A minibinder for a Sediminispirochaeta HxlR-family transcriptional regulator

An arginine on the target, paired with two binder glutamates, stands out at the edge of a largely hydrophobic site. The target is an HxlR-family transcriptional regulator from Sediminispirochaeta, possibly one domain of it, and the binder is a two-helix chain of 65 residues. All structures and binding effects here are computational predictions, not measurements.

Target sequence: MKQIPYDVFAAGCPSRSAFLHIFSRWGVLILARLQEGPARFGTLSRSIEGISERMLSKSLKLLEEEGLIYRRELEKGPPHVEYGLTNAGTRIAEGILYVIQQLYAVMDSRGSTLSRTEKSCEEAGMN

Starting binder: SSDLKKALKGLEEAFEKLAEAIREWFKELGLLSEENKEALREFEEMMKSMLSEIAKALEKEEKNG

Predicted structure:
């Protein structure tokens, strides 16, 4: 079981609605990063390994349209934009991460002790 | 087995909390289209199916172990 838990939502989602955007790999990772606090585009791009800037821009636009993140232009100092979680986005991000944590707990309970011993016995005959 | 039952109950509770957060999101932001309602029902069915498959797989391991 080496499946990345946050991918489980992408495989199970049946439609291309707003619902699908929050469960894409990029949607989950963006929401998780923004739980740590608001961030600028460049910070998000560097924080989310493997995302292209085009995909990040697309994903941020979709999440904003669905009311899960806000985009705020700051007026004081140099002009810049930051992204953060709305109240709904915060609750969704917390729920997603809690599911991921509980999936790890299930996997840990299954494989922490005797499964390793049984595999070693079987593999000793072959490996 | 008791530890596994606790973990499965925790996962069930996590799924329920996420479904509630999604329902509140749709309600608060006016995203109550029929497409979104159907998507939520399908998500809830997926959650039940996932929990059932995990429980069945673990029950088979206990009987064979």
């Amino acid at each position: 079981m080496k499946q990345i838990p946050y991918d489980v939502f992408a495989a199970g989602c049946p439609s291309r609605s707003a619902f699908l955007h929050i469960f894409s790999r990029w949607g989950v990772l963006i929401l998780a990063r923004l739980q740590e606090g608001p961030a600028r585009f460049g910070t998000l791009s560097r924080s989310i390994e493997g995302i292209s800037e085009r995909m990040l821009s697309k994903s941020l636009k979709l999440l904003e349209e669905e009311g899960l993140i806000y985009r705020r232009e700051l007026e004081k100092g140099p002009p810049h934009v930051e992204y953060g979680l709305t109240n709904a986005g915060t609750r969704i991000a917390e729920g997603i991460l809690y599911v991921i944590q509980q999936l790890y707990a299930v996997m840990d309970s299954r494989g922490s002790t005797l499964s390793r011993t049984e595999k070693s016995c079987e593999e000793a005959g072959m490996n | 087995s008791s530890d596994l039952k606790k973990a499965l109950k925790g996962l069930e509770e996590a799924f329920e909390k996420l479904a509630e957060a999604i329902r509140e999101w749709f309600k608060e932001l006016g995203l109550l289209s029929e497409e979104n309602k159907e998507a939520l029902r399908e998500f809830e069915e997926m959650m039940k199916s996932m929990l059932s498959e995990i429980a069945k797989a673990l029950e088979k391991e206990e009987k064979n172990g």

The arginine is target R91, and its partners are binder E24 and E28. The binder's first helix runs along target I92 through V106, while its second reaches target F9, F19, F23 and R110. Each candidate carries substitutions in the binder and is compared with the working design, the best so far.

Candidate 1. The W25Y and E42Q variant is predicted to bind better. In the first helix, Y25 keeps most of the tryptophan's contacts, including target L68, I92 and a hydrogen bond to the E66 backbone. It adds another hydrogen bond to E66, so tyrosine plausibly suits this partly polar spot. Q42, in the second helix, draws away from target P14. Both substitutions are carried forward, their effects unseparated.

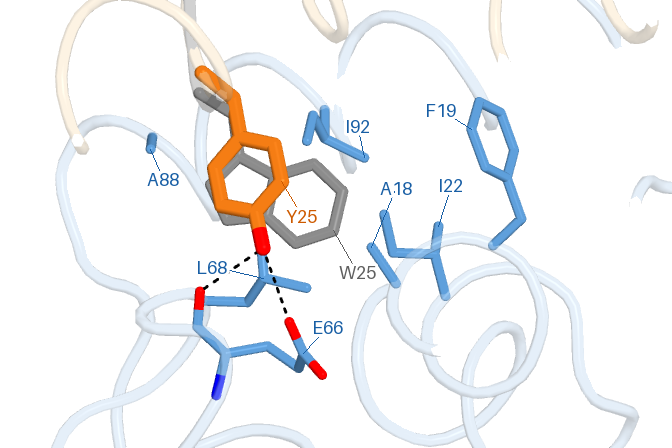
W25Y near target E66, L68 and I92, with the old side chain gray, the new one orange and target residues blue. Dashes in these pictures mark polar contacts in a single prediction; some don't hold up in repeat predictions, and the text doesn't count them.

Candidate 2. With I22K and M50W, the predicted hold is far looser, and no reliable placement emerges. Binder I22 lies against target F19, F23 and I92, where burying a lysine charge would be costly. Tryptophan may also be too bulky to replace M50 beside target V8.

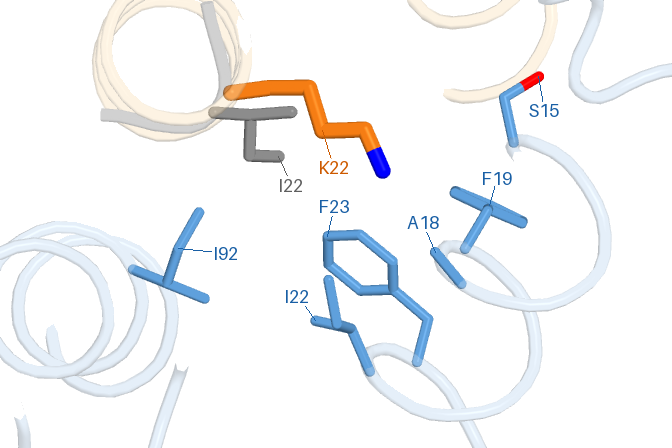
I22K beside target F19, F23 and I92.

Candidate 3. G10D and L11H produce much weaker predicted binding, with the complex left unresolved. In the first helix, G10 only grazes target Q102, whereas L11 nestles against Q102, L103 and V106. A polar histidine probably serves that patch poorly, though the aspartate may contribute.

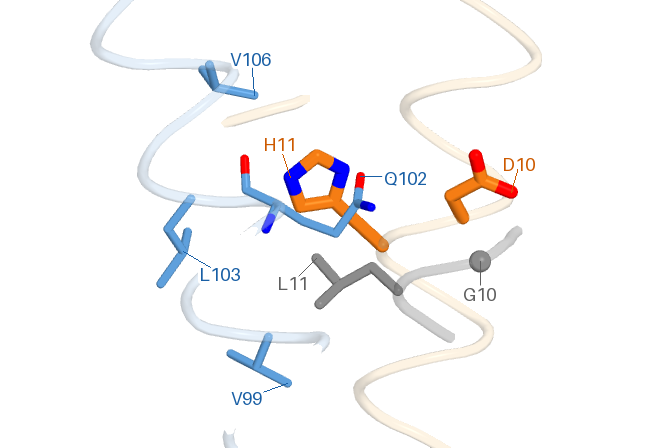
L11H and G10D near target Q102, L103 and V106.

Candidate 4. The A14Y and A39Y variant is judged far worse in prediction and cannot be placed with confidence. Binder A14 sits against target Y98, V99 and Q102, and A39 against P14, R16 and F19. One or both sites likely lack room for a ring.

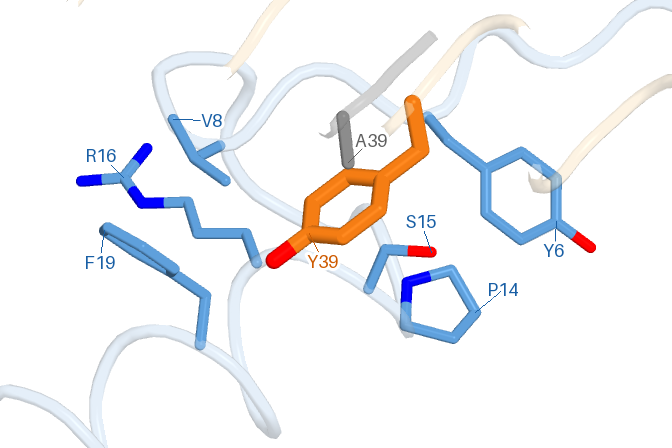
A39Y beside target P14, R16 and F19.

Candidate 5. Q42W and E62Y loosen the predicted hold greatly. In the second helix, W42 reaches target loop residues G12 and C13, and Y62 brushes S109. However, binder F43 loses target P14, M46 loses G12 and L4 loses S109. The tryptophan may displace its neighbors from the loop.

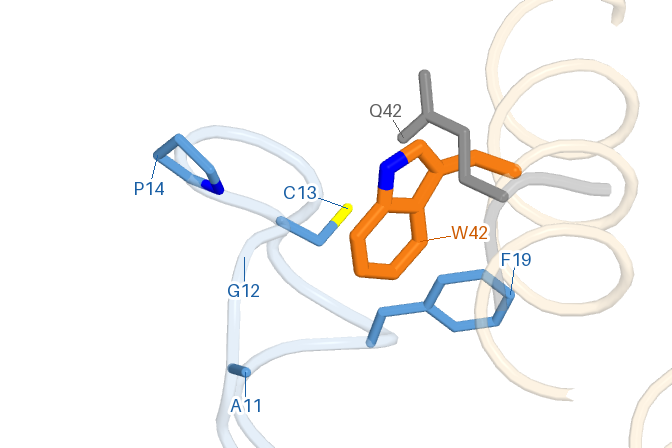
Q42W near target G12, C13 and P14.

Candidate 6. I22F and E62D leave predicted binding essentially unaltered. Binder F22 retains target F19, F23 and I92 and adds target I22, while binder L18 loses F23 and both L4 and L8 lose contact. Position 62 stays off the target. The hydrophobic cluster seems to tolerate a ring without net gain, and the working design stands.

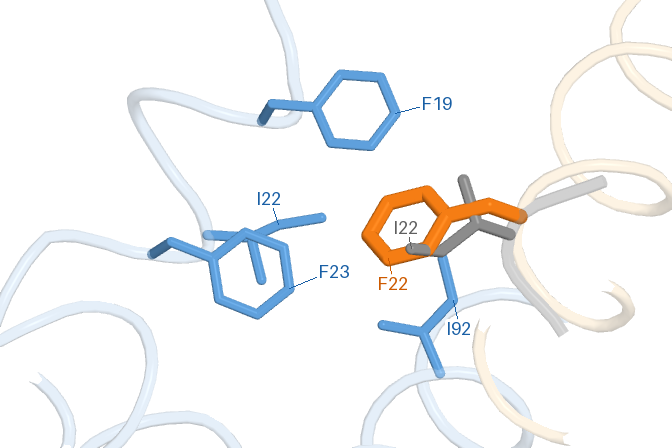
I22F among target F19, I22, F23 and I92.

Candidate 7. The E13V, E35Y and A39G variant is predicted to bind far worse, with no dependable binding mode. Binder E13 is only marginally in contact with target Y98, but E35 and A39 both meet R16. Removing the acid near that arginine could matter, as could glycine's missing methyl group and tendency to weaken helices.

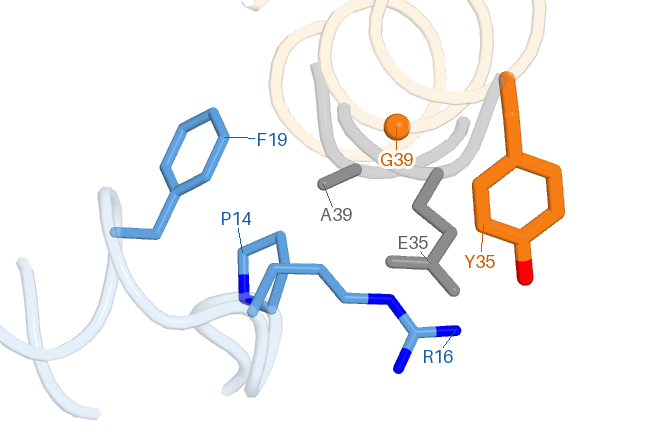
A39G and E35Y, laid onto the earlier design's pose, near target P14, R16 and F19.

Candidate 8. With E28D and E35L, the modelled hold is far looser and the binder's position uncertain. Aspartate keeps the charge of E28 but may be too short for its salt bridge to target R91. Leucine at 35 offers target R16 no complementary charge.

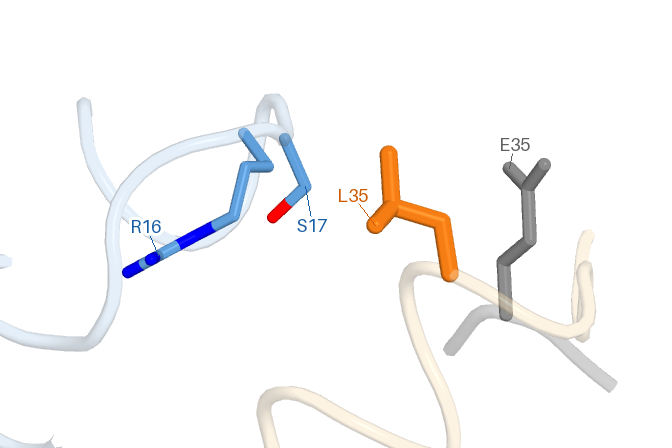
E35L near target R16 and S17.

Candidate 9. K17Y and I22V produce weaker predicted binding. In the first helix, Y17 keeps target Y98, adds G95 and hydrogen-bonds to E94. The shorter V22 loses target I92, and binder Y25 loses A88. The new hydrogen bond does not yield a better design, but the contacts cannot assign the decline to either substitution.

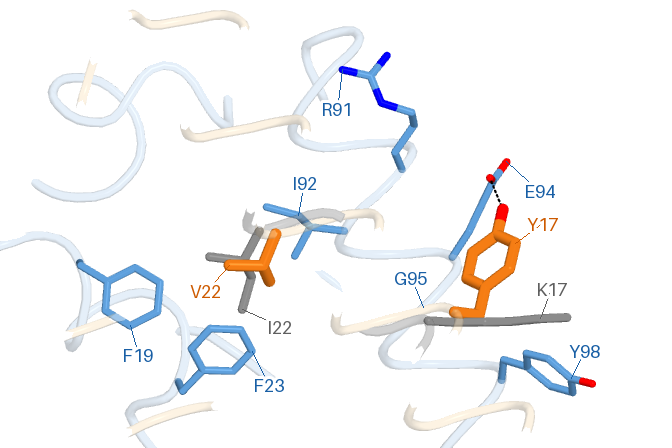
I22V and K17Y near target F19, F23, I92, E94 and Y98.

Candidate 10. The L4R and L31K variant is predicted to bind better. Near the binder's N terminus, R4 keeps leucine's contact with target S109 and adds a hydrogen bond to its backbone. In the connecting loop, K31 forms a salt bridge with target E66, where leucine had no steady contact. These polar links at opposite ends of the site plausibly outweigh contacts lost by binder L8 and A39. Both substitutions join the working design.

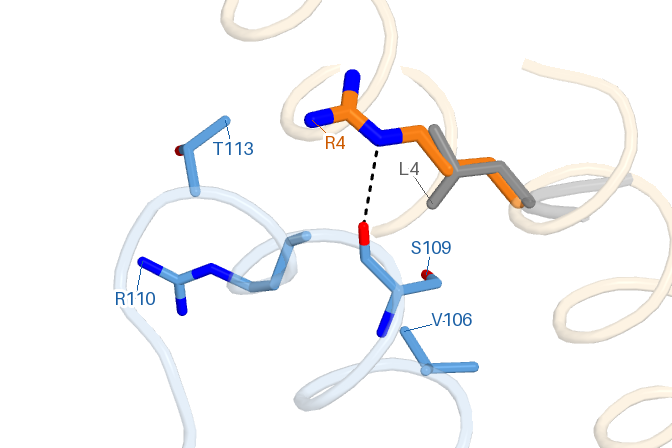
L4R near target V106, S109 and R110.

Candidate 11. F15Y and E28L loosen the predicted hold greatly, leaving no trustworthy model of the complex. Binder F15 rests on target V99, where an added hydroxyl may be buried without a partner. Leucine at 28 cannot form the salt bridge to target R91.

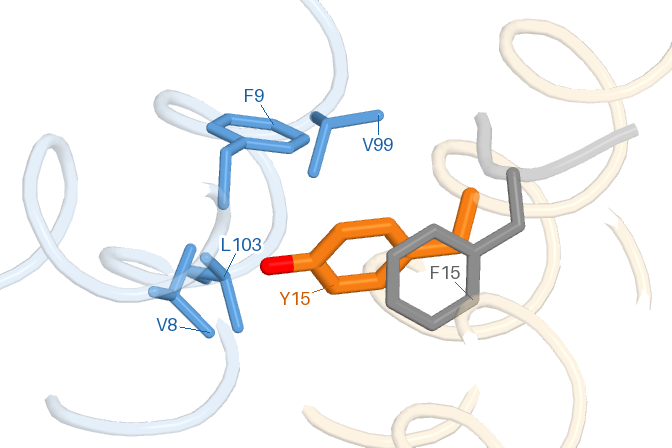
F15Y, laid onto the earlier design's pose, near target F9, V99 and L103.

Candidate 12. D3R and E20Q yield about the same predicted binding. In the first helix, R3 leans on target S109, which aspartate only skimmed, and position 20 remains out of contact. The added peripheral contact appears to be worth little, and neither substitution is retained here.

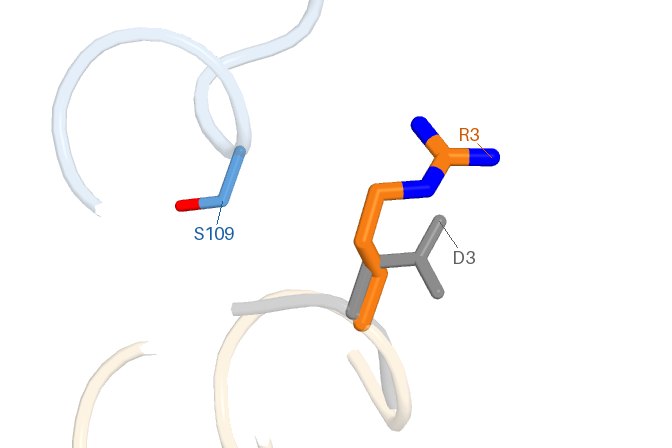
D3R beside target S109.

Candidate 13. The D3R, I22V and A57V variant is judged better in prediction. R3 again meets target S109. V22 keeps target F19 and F23, and binder I22 already lacks its I92 contact in the working design. V57, in the second helix, makes no steady contact, while binder E35 gains a salt bridge to target R16. D3R and I22V appear earlier in candidates that bring no gain, but none isolates them or A57V, so the cause is unclear. All three are carried forward.

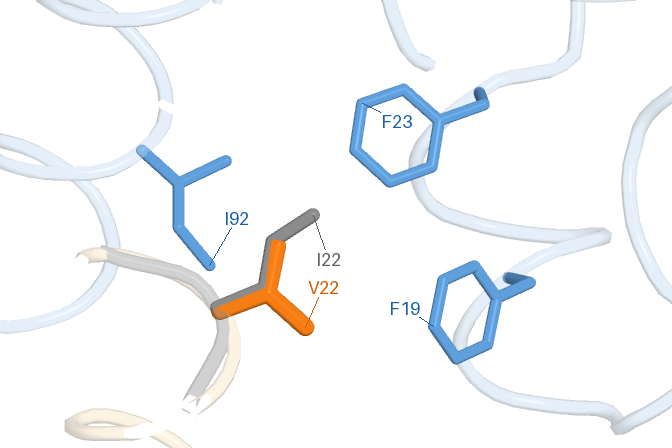
I22V near target F19, F23 and I92.

Candidate 14. With E35L, F43W and L58I, all in the second helix, the predicted hold is far looser and no convincing arrangement is found. E35L removes the charge paired with target R16. Tryptophan may overfill the space F43 occupies among target F9, P14, F19 and F23, and isoleucine changes the shape presented to V106 and R110.

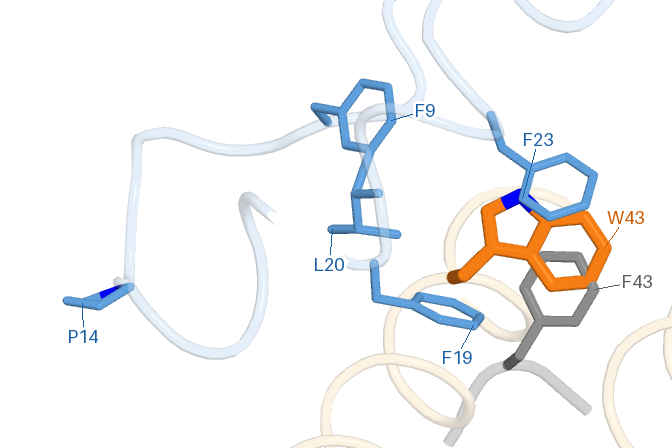
F43W among target F9, P14, F19 and F23.

Candidate 15. G10Q and E61W produce much weaker predicted binding. Q10, like glycine, hardly reaches target Q102. Near the binder's C terminus, W61 lies against target M107 and R110 but gives up the salt bridge to R110, and binder R4 loses its hydrogen bond and contact with S109. New nonpolar contacts apparently fail to replace these polar links.

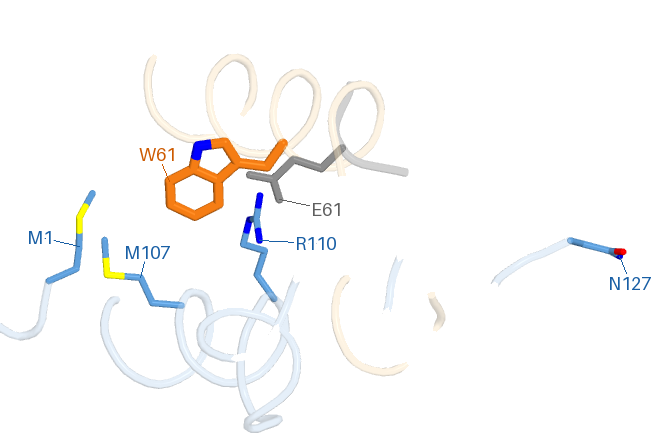
E61W beside target M107 and R110.

Candidate 16. The E24L and E28R variant is predicted to bind far worse, and its placement is unreliable. Both binder glutamates form salt bridges with target R91. The substitutions remove those acids and put a like charge near the arginine, which probably repels it.

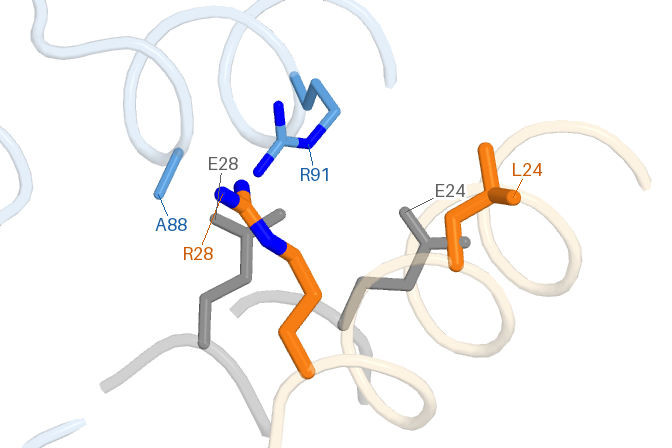
E28R and E24L, laid onto the earlier design's pose, near target A88 and R91.

The best design overall is candidate 13, which carries D3R, L4R, I22V, W25Y, L31K, E42Q and A57V. It is predicted to bind far better than the starting binder, and its interface is modelled with confidence.

Final binder: SSRRKKALKGLEEAFEKLAEAVREYFKELGKLSEENKEALRQFEEMMKSMLSEIAKVLEKEEKNG

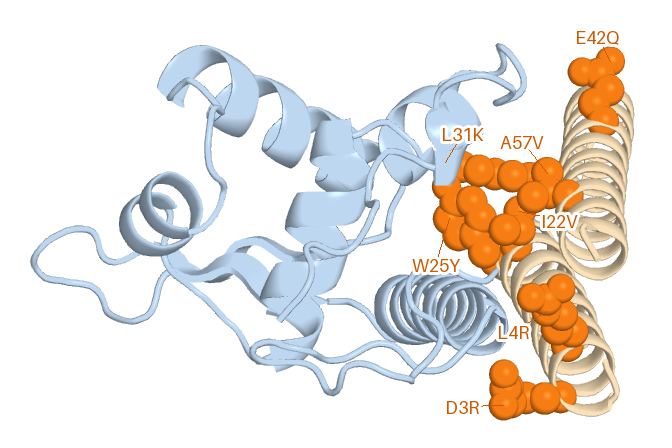
The final complex, with the target pale blue, the binder pale orange and side chains that differ from the start shown as orange spheres.

The predictions favor a closely fitted hydrophobic center. Binder L11, F15 and L18 cover the target helix around V99 and L103, F43 meets target F9, F19 and F23, and alanines occupy the apparently tight positions 14 and 39. Position 22 accommodates valine, isoleucine or phenylalanine, depending on context.

Around this center, the predictions favor complementary polar groups: binder glutamates at 24 and 28 for target R91, at 35 for R16 and at 61 for R110. The improved designs also direct Y25 and K31 toward target E66, and R4 toward the S109 backbone. Because substitutions are tested together, individual preferences remain inferences. The patterns to avoid are charge or polarity in the center, extra bulk at 14, 39, 42 or 43, and loss or shortening of the acids facing the target's arginines.